User: The target is an archaeal ArnR1-like winged helix-turn-helix domain-containing protein.

Target sequence: MMTDWDNISFIVRNKNRRAVFEALENPKTPTNLSEELKINIGFVSNLLIELQERKMIECLSPNEKRNRFYKVTKEGKKIKQLIKKQLFK

Starting nanobody, numbered sequentially: QVQLQESGGGLVQPGGSLRLSCAASGSIIKNYFVGWYRQPPGKQREWVATILNKKFIDYADSVKGRFAISRDNAKNTVYLQMNDLKPEDTAVYYCNAIWGFRESWGQGTQVTVSS

Modelled complex:
């Protein structure tokens, strides 16, 4: 299991990864994210795979072939809050 | 709004050392994530190192053991000590400061490693 710092560093160091993680305040598909963030959909898909491997996000419909929605996990919400708290300390 | 100014770049021979500085103004950055990135000629910008504090530092594999990131909160400044420099370290080096999901970038400083 990765430490909180490992996950925070992983997310913080890459602008597009930060953007995807931030944008998932609600469940979204790769197409939603690509259009919203103006990031190539293949690159978005790779970022989602990376975040899912670290259990920061999960797919709500893993058996669906299209319109796969992703959401931030409970652990991902904890990491998101830790990133935000840096602004207040 | 935080403003970042890099300095310390230059021309150095392989095996040499440089220390880059990232001085911040407009806000105190002591609790911000501060990172160094570099853009080699003709390539995309890549991550080099990130610091939150002395306990929480991370490096790209390509620079581990050669580069050291540090901060001096009294001077509101972050440093990158670059040792055993190689031609592949040639790049424009940028610092950034991250608070929550917001960021600010410096203008960059050129590091050239050539014999």

Expert: All structures here are model-generated, and the binding effects are predicted from them rather than measured.

User: What do L52F and I57V do in CDR2? L52 rests against target W5, which I57 only grazes.

Expert: This mutant ranks far worse and has no reliable pose. Phenylalanine may crowd W5, but the two mutations cannot be separated.

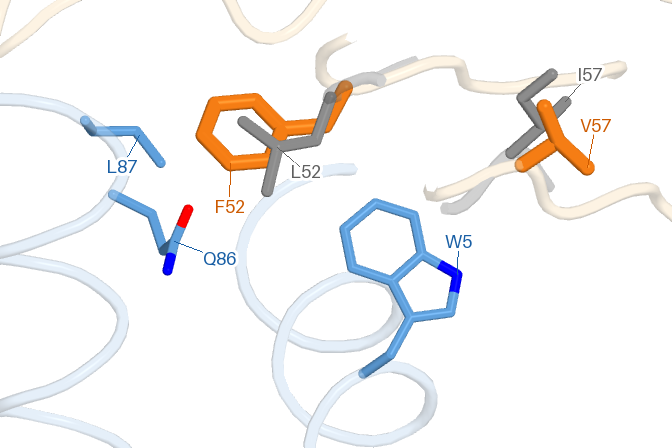
L52F and I57V near target W5, Q86 and L87, with old side chains gray, new ones orange and target residues blue. Only one of the repeated predictions is pictured each time, with dashes for its possible hydrogen bonds; only those that persist from model to model count as bonds in the text.

User: And T50V with F101G? T50 in CDR2 brushes target W5 and R13, while F101 in CDR3 lies against target R18, F21, E22, K80, I83 and K84.

Expert: The pair ranks far worse, so the start remains the working design. The placement is uncertain, though losing a ring with such broad contact is a plausible cause.

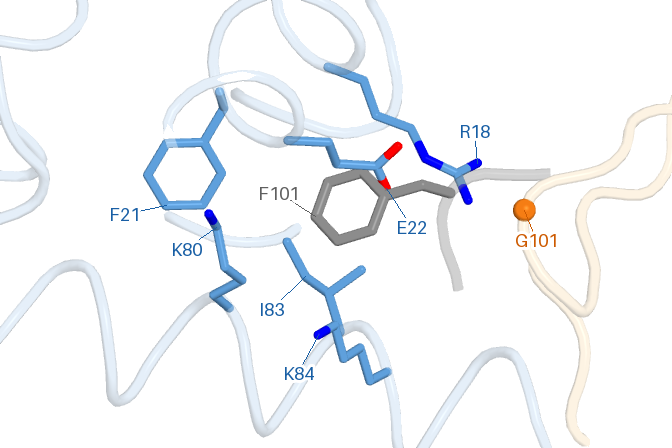
F101G beside target R18, F21, E22, K80, I83 and K84.

User: What about W99R and E103Y in CDR3? W99 skims target L87, and E103 forms salt bridges with target K15 and R18.

Expert: Ranking far better, this becomes the working design. R99 hydrogen-bonds to the backbone of target K89. Y103 lies along target K15 and hydrogen-bonds to R18 and the V12 backbone. Binder F33 also gains target L87, and the binder's G100 backbone bonds to R18. Bonds to the target backbone may seat the loop more precisely than salt bridges between flexible side chains.

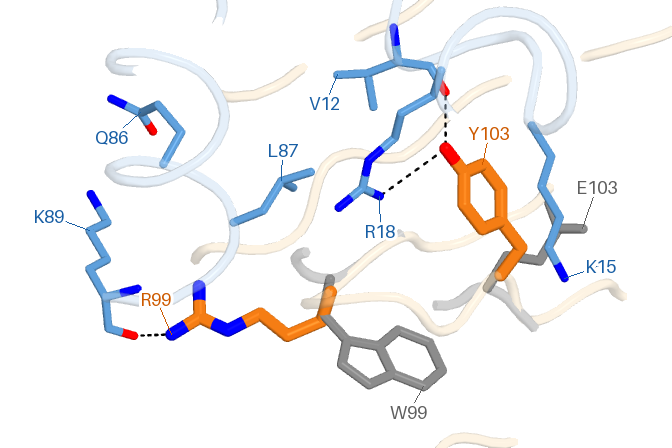
W99R and E103Y near target V12, K15, R18 and K89, with the old binder laid onto the new pose.

User: How do F33L and F101M fare? F33 in CDR1 touches target W5, I8, V12, Q86 and L87, and F101 now meets target F88.

Expert: They rank far worse. L33 loses I8 and Q86, while M101 keeps F88 and adds target R18 and E22. Leucine may underfill the largely hydrophobic patch, although methionine could share the blame.

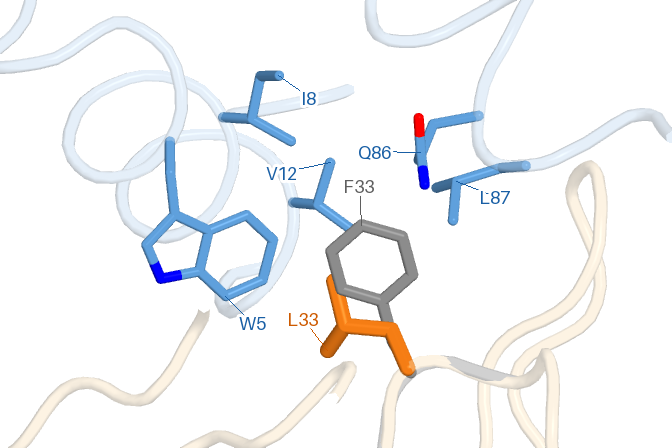
F33L among target W5, I8, V12, Q86 and L87.

User: Suppose Y103E alone restores glutamate, replacing the tyrosine that contacts target V12, K15 and R18?

Expert: That ranks far worse. The salt bridges to K15 and R18 return, but the pose shifts and binder G100 loses its backbone bonds to target R18 and L87. Tyrosine therefore matters in its own right, probably by positioning CDR3.

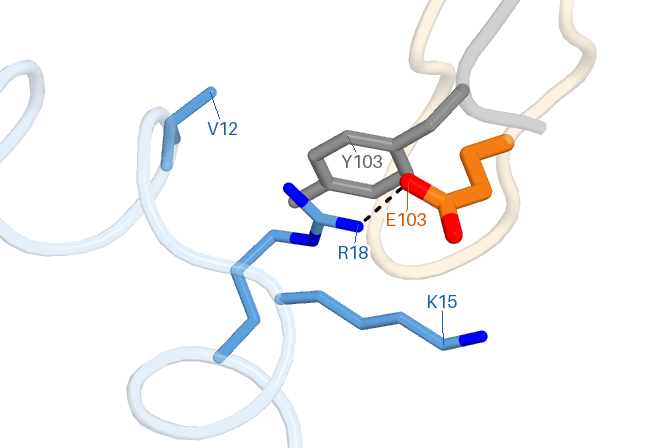
Y103E beside target V12, K15 and R18.

User: What happens with R99I and G100A? R99 bonds to the target's K89 backbone, and G100 uses its own backbone to bond to target R18 and L87.

Expert: The mutant ranks far worse, with no dependable placement. Isoleucine's side chain cannot donate a hydrogen bond, and alanine may restrict a turn that needs glycine. Either could be responsible.

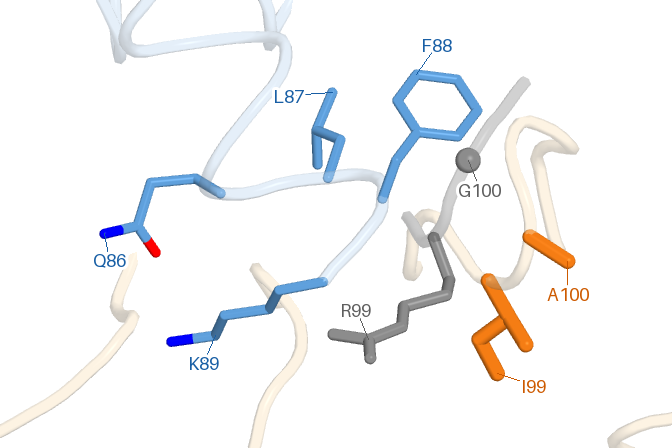
R99I and G100A laid onto the earlier pose, near target Q86, L87, F88 and K89.

User: And V34N with I57T? V34 in CDR1 has no consistent target contact, while the I57 backbone now bonds to target W5.

Expert: This pair ranks better, and both join the working design. Neither new residue holds a steady contact. Binder L52 gains target S9 and binder F56 gains target D6, while F33 loses target V12. These contacts do not clearly explain the gain.

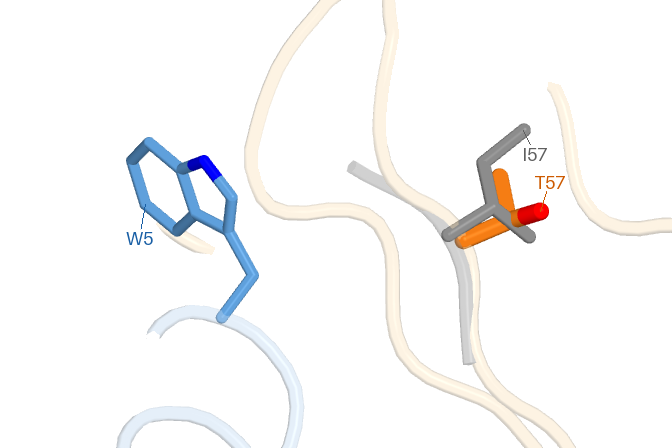
I57T next to target W5.

User: What of F33T and Y103Q? F33 sits against target Q86 and L87, and Y103 touches target K15 and bonds to the V12 backbone.

Expert: Together they rank far worse. No trustworthy pose emerges, perhaps because small or flexible polar side chains cannot replace the rings' packing.

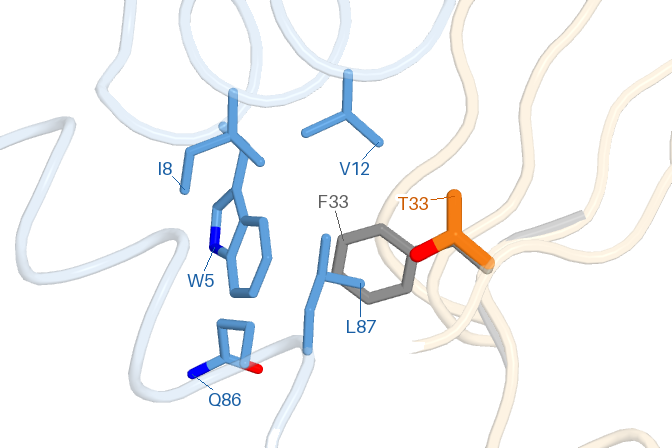
F33T laid onto the earlier pose, among target W5, I8, V12, Q86 and L87.

User: How about F101P and Y103S, where F101 contacts target F88 and Y103 contacts target V12 and K15?

Expert: This also ranks far worse and leaves the pose unresolved. Proline may distort CDR3, and serine is probably too short to reach V12.

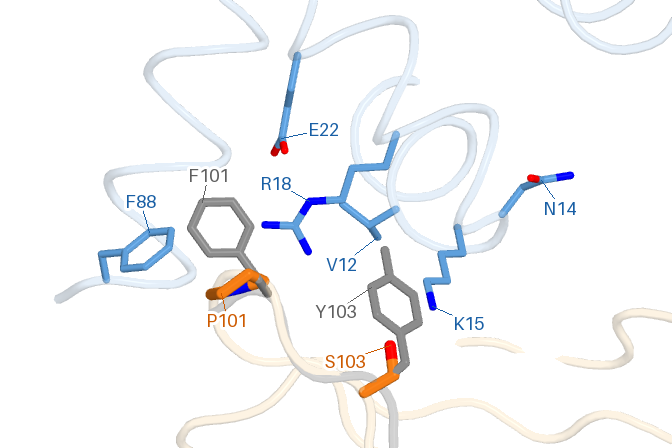
F101P and Y103S near target V12, K15, R18 and F88.

User: What comes of F33N with F56L? F33 meets target Q86 and L87, and F56 in CDR2 covers target W5, D6 and S9.

Expert: The combination ranks far worse, and its contacts cannot be read reliably. Polar asparagine may suit the surface around L87 poorly, but this mutant alone cannot assign the fault.

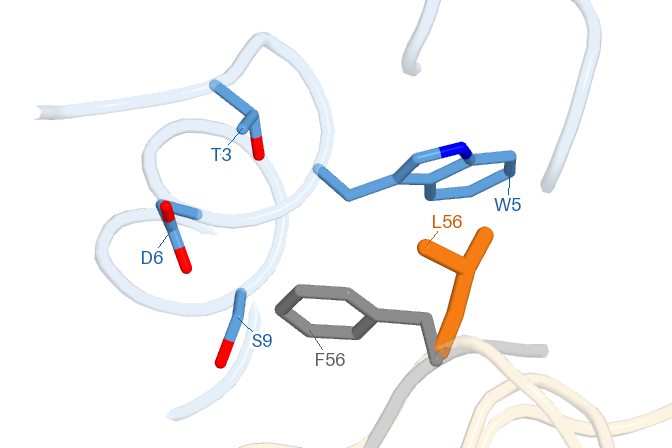
F56L laid onto the earlier pose, near target T3, W5, D6 and S9.

User: Does D58E in CDR2 change anything? D58 hydrogen-bonds to target S9 and forms a salt bridge with R13, close to the like-charged D6.

Expert: It ranks worse. E58 keeps those same interactions, but binder F33 trades target Q86 for S9 and V12, and binder L52 loses S9. The longer side chain may nudge the surrounding interface out of place.

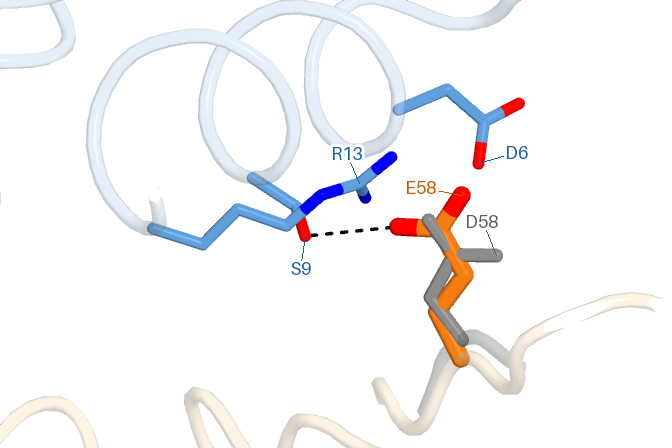
D58E beside target D6, S9 and R13.

User: And F33Y with F101M? F33 leans on target Q86 and L87, and F101 on target F88.

Expert: These rank worse than the working design. Y33 keeps its partners and adds target I8 and V12, while M101 moves from F88 to target R18. Burying a hydroxyl or giving up F88 might outweigh the added contact.

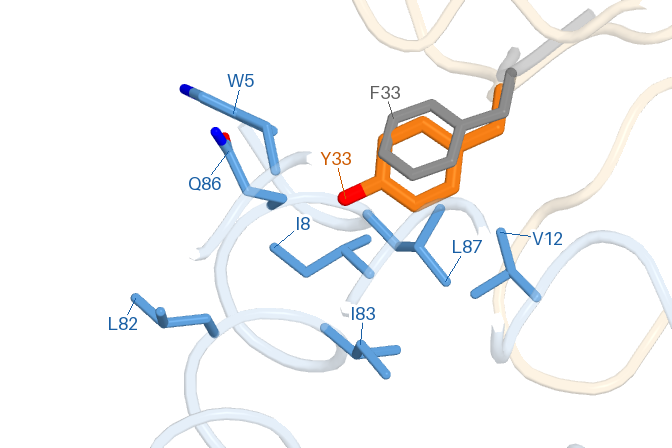
F33Y among target I8, V12, Q86 and L87.

User: What does Y103E do in the current working design, where tyrosine still engages target K15 and the V12 backbone?

Expert: Here it ranks worse. E103 forms a salt bridge with target R18, but binder G100 loses its bond to R18 and binder F33 loses target L87. Charge pairing again seems a poor substitute for tyrosine's fit.

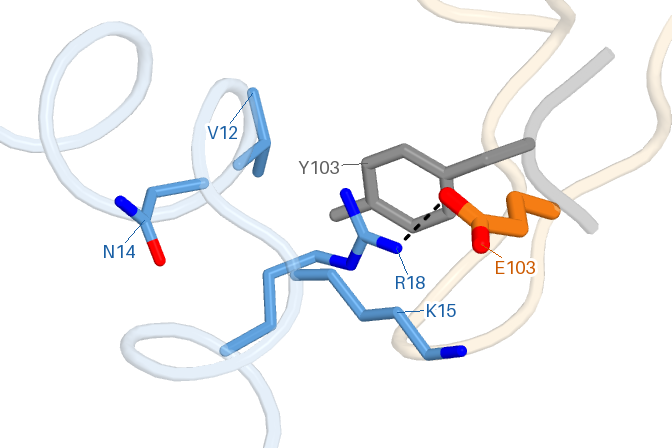
Y103E near target V12, N14, K15 and R18.

User: How does F56Y with Y103S compare? F56 lies over target W5, D6 and S9, and Y103 reaches target V12 and K15.

Expert: It ranks far worse. Y56 retains its contacts and adds a hydrogen bond to D6, whereas S103 makes no lasting contact. That suggests the loss comes from position 103, without isolating it.

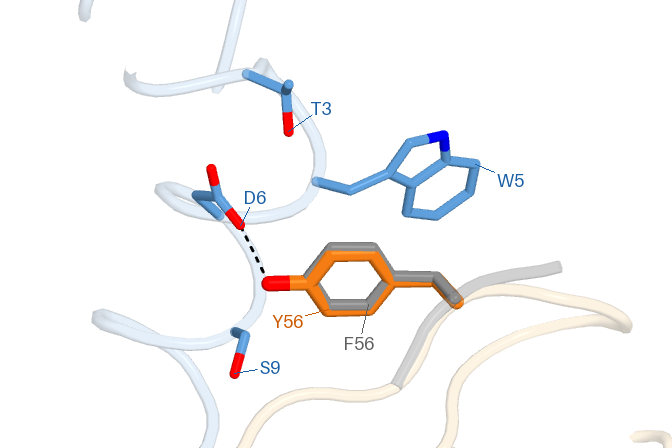
F56Y beside target T3, W5, D6 and S9.

User: What about F56L by itself, replacing that ring against target W5, D6 and S9?

Expert: This mutant ranks better and becomes the working design. L56 touches only W5. Binder F33 gains target W5 and V12, and binder N31 gains target K89, though L52 loses target S9. A smaller side chain may let the neighbors settle more closely. It also points to F33N as the problem when the two were paired.

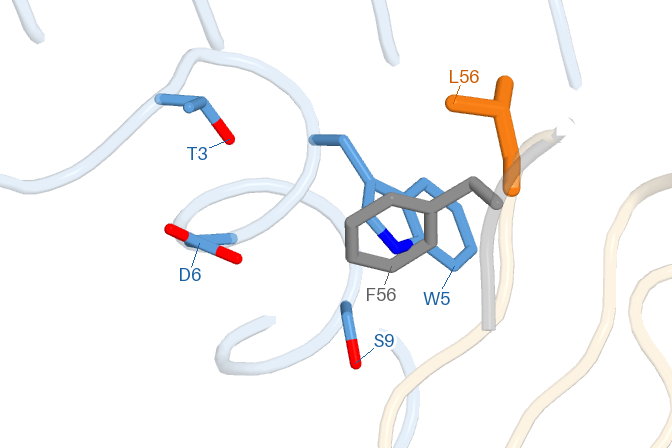
F56L beside target T3, W5, D6 and S9.

User: And L56Y with Y103W? L56 contacts target W5, while Y103 contacts target K15 and bonds to the V12 backbone.

Expert: The result ranks far worse. Y56 spans target W5, D6 and S9 and hydrogen-bonds to D6. W103 lies against target R13, N14 and K15 without the V12 bond. Binder F33 and T50 lose W5, and binder N31 loses target K89. Extra bulk at either site, or the missing bond, could explain it.

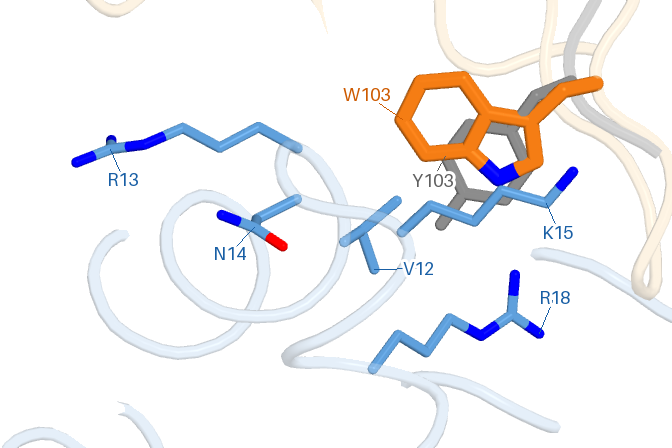
Y103W near target V12, R13, N14, K15 and R18.

User: Which design comes out best, and what does this target want?

Expert: The best carries V34N, F56L, I57T, W99R and E103Y. It ranks far better than the start, and its interface is predicted with confidence.

Its sequence: QVQLQESGGGLVQPGGSLRLSCAASGSIIKNYFNGWYRQPPGKQREWVATILNKKLTDYADSVKGRFAISRDNAKNTVYLQMNDLKPEDTAVYYCNAIRGFRYSWGQGTQVTVSS

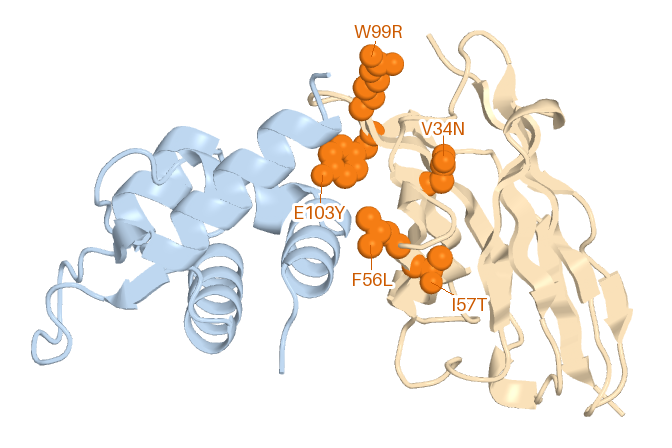
The final complex, with the target pale blue, the binder pale orange and side chains that differ from the start as orange spheres.

The predictions favor hydrophobic cover for target W5, I8, V12 and L87, supplied by binder F33, L52, L56 and I98. At 56, leucine does better than phenylalanine. Target R13 is held by framework Y37 and W47 and by D58, where the shorter acid is preferred.

In CDR3, the clearest preference is tyrosine at 103, lying along target K15 and bonding to the V12 backbone. The favored loop also has R99 bonding to the target's K89 backbone, G100 bonding to target R18 and L87, and F101 against target F88. None of those three is tested alone, nor is N34 or T57.

The predictions argue against glutamate at 103 or 58, even though it forms salt bridges at both. Less directly, paired mutations discourage replacing F33, G100 or F101, or enlarging L52. Across these mutants, extra contacts seem to count for less than preserving the hydrophobic fit and the backbone hydrogen bonds of CDR3.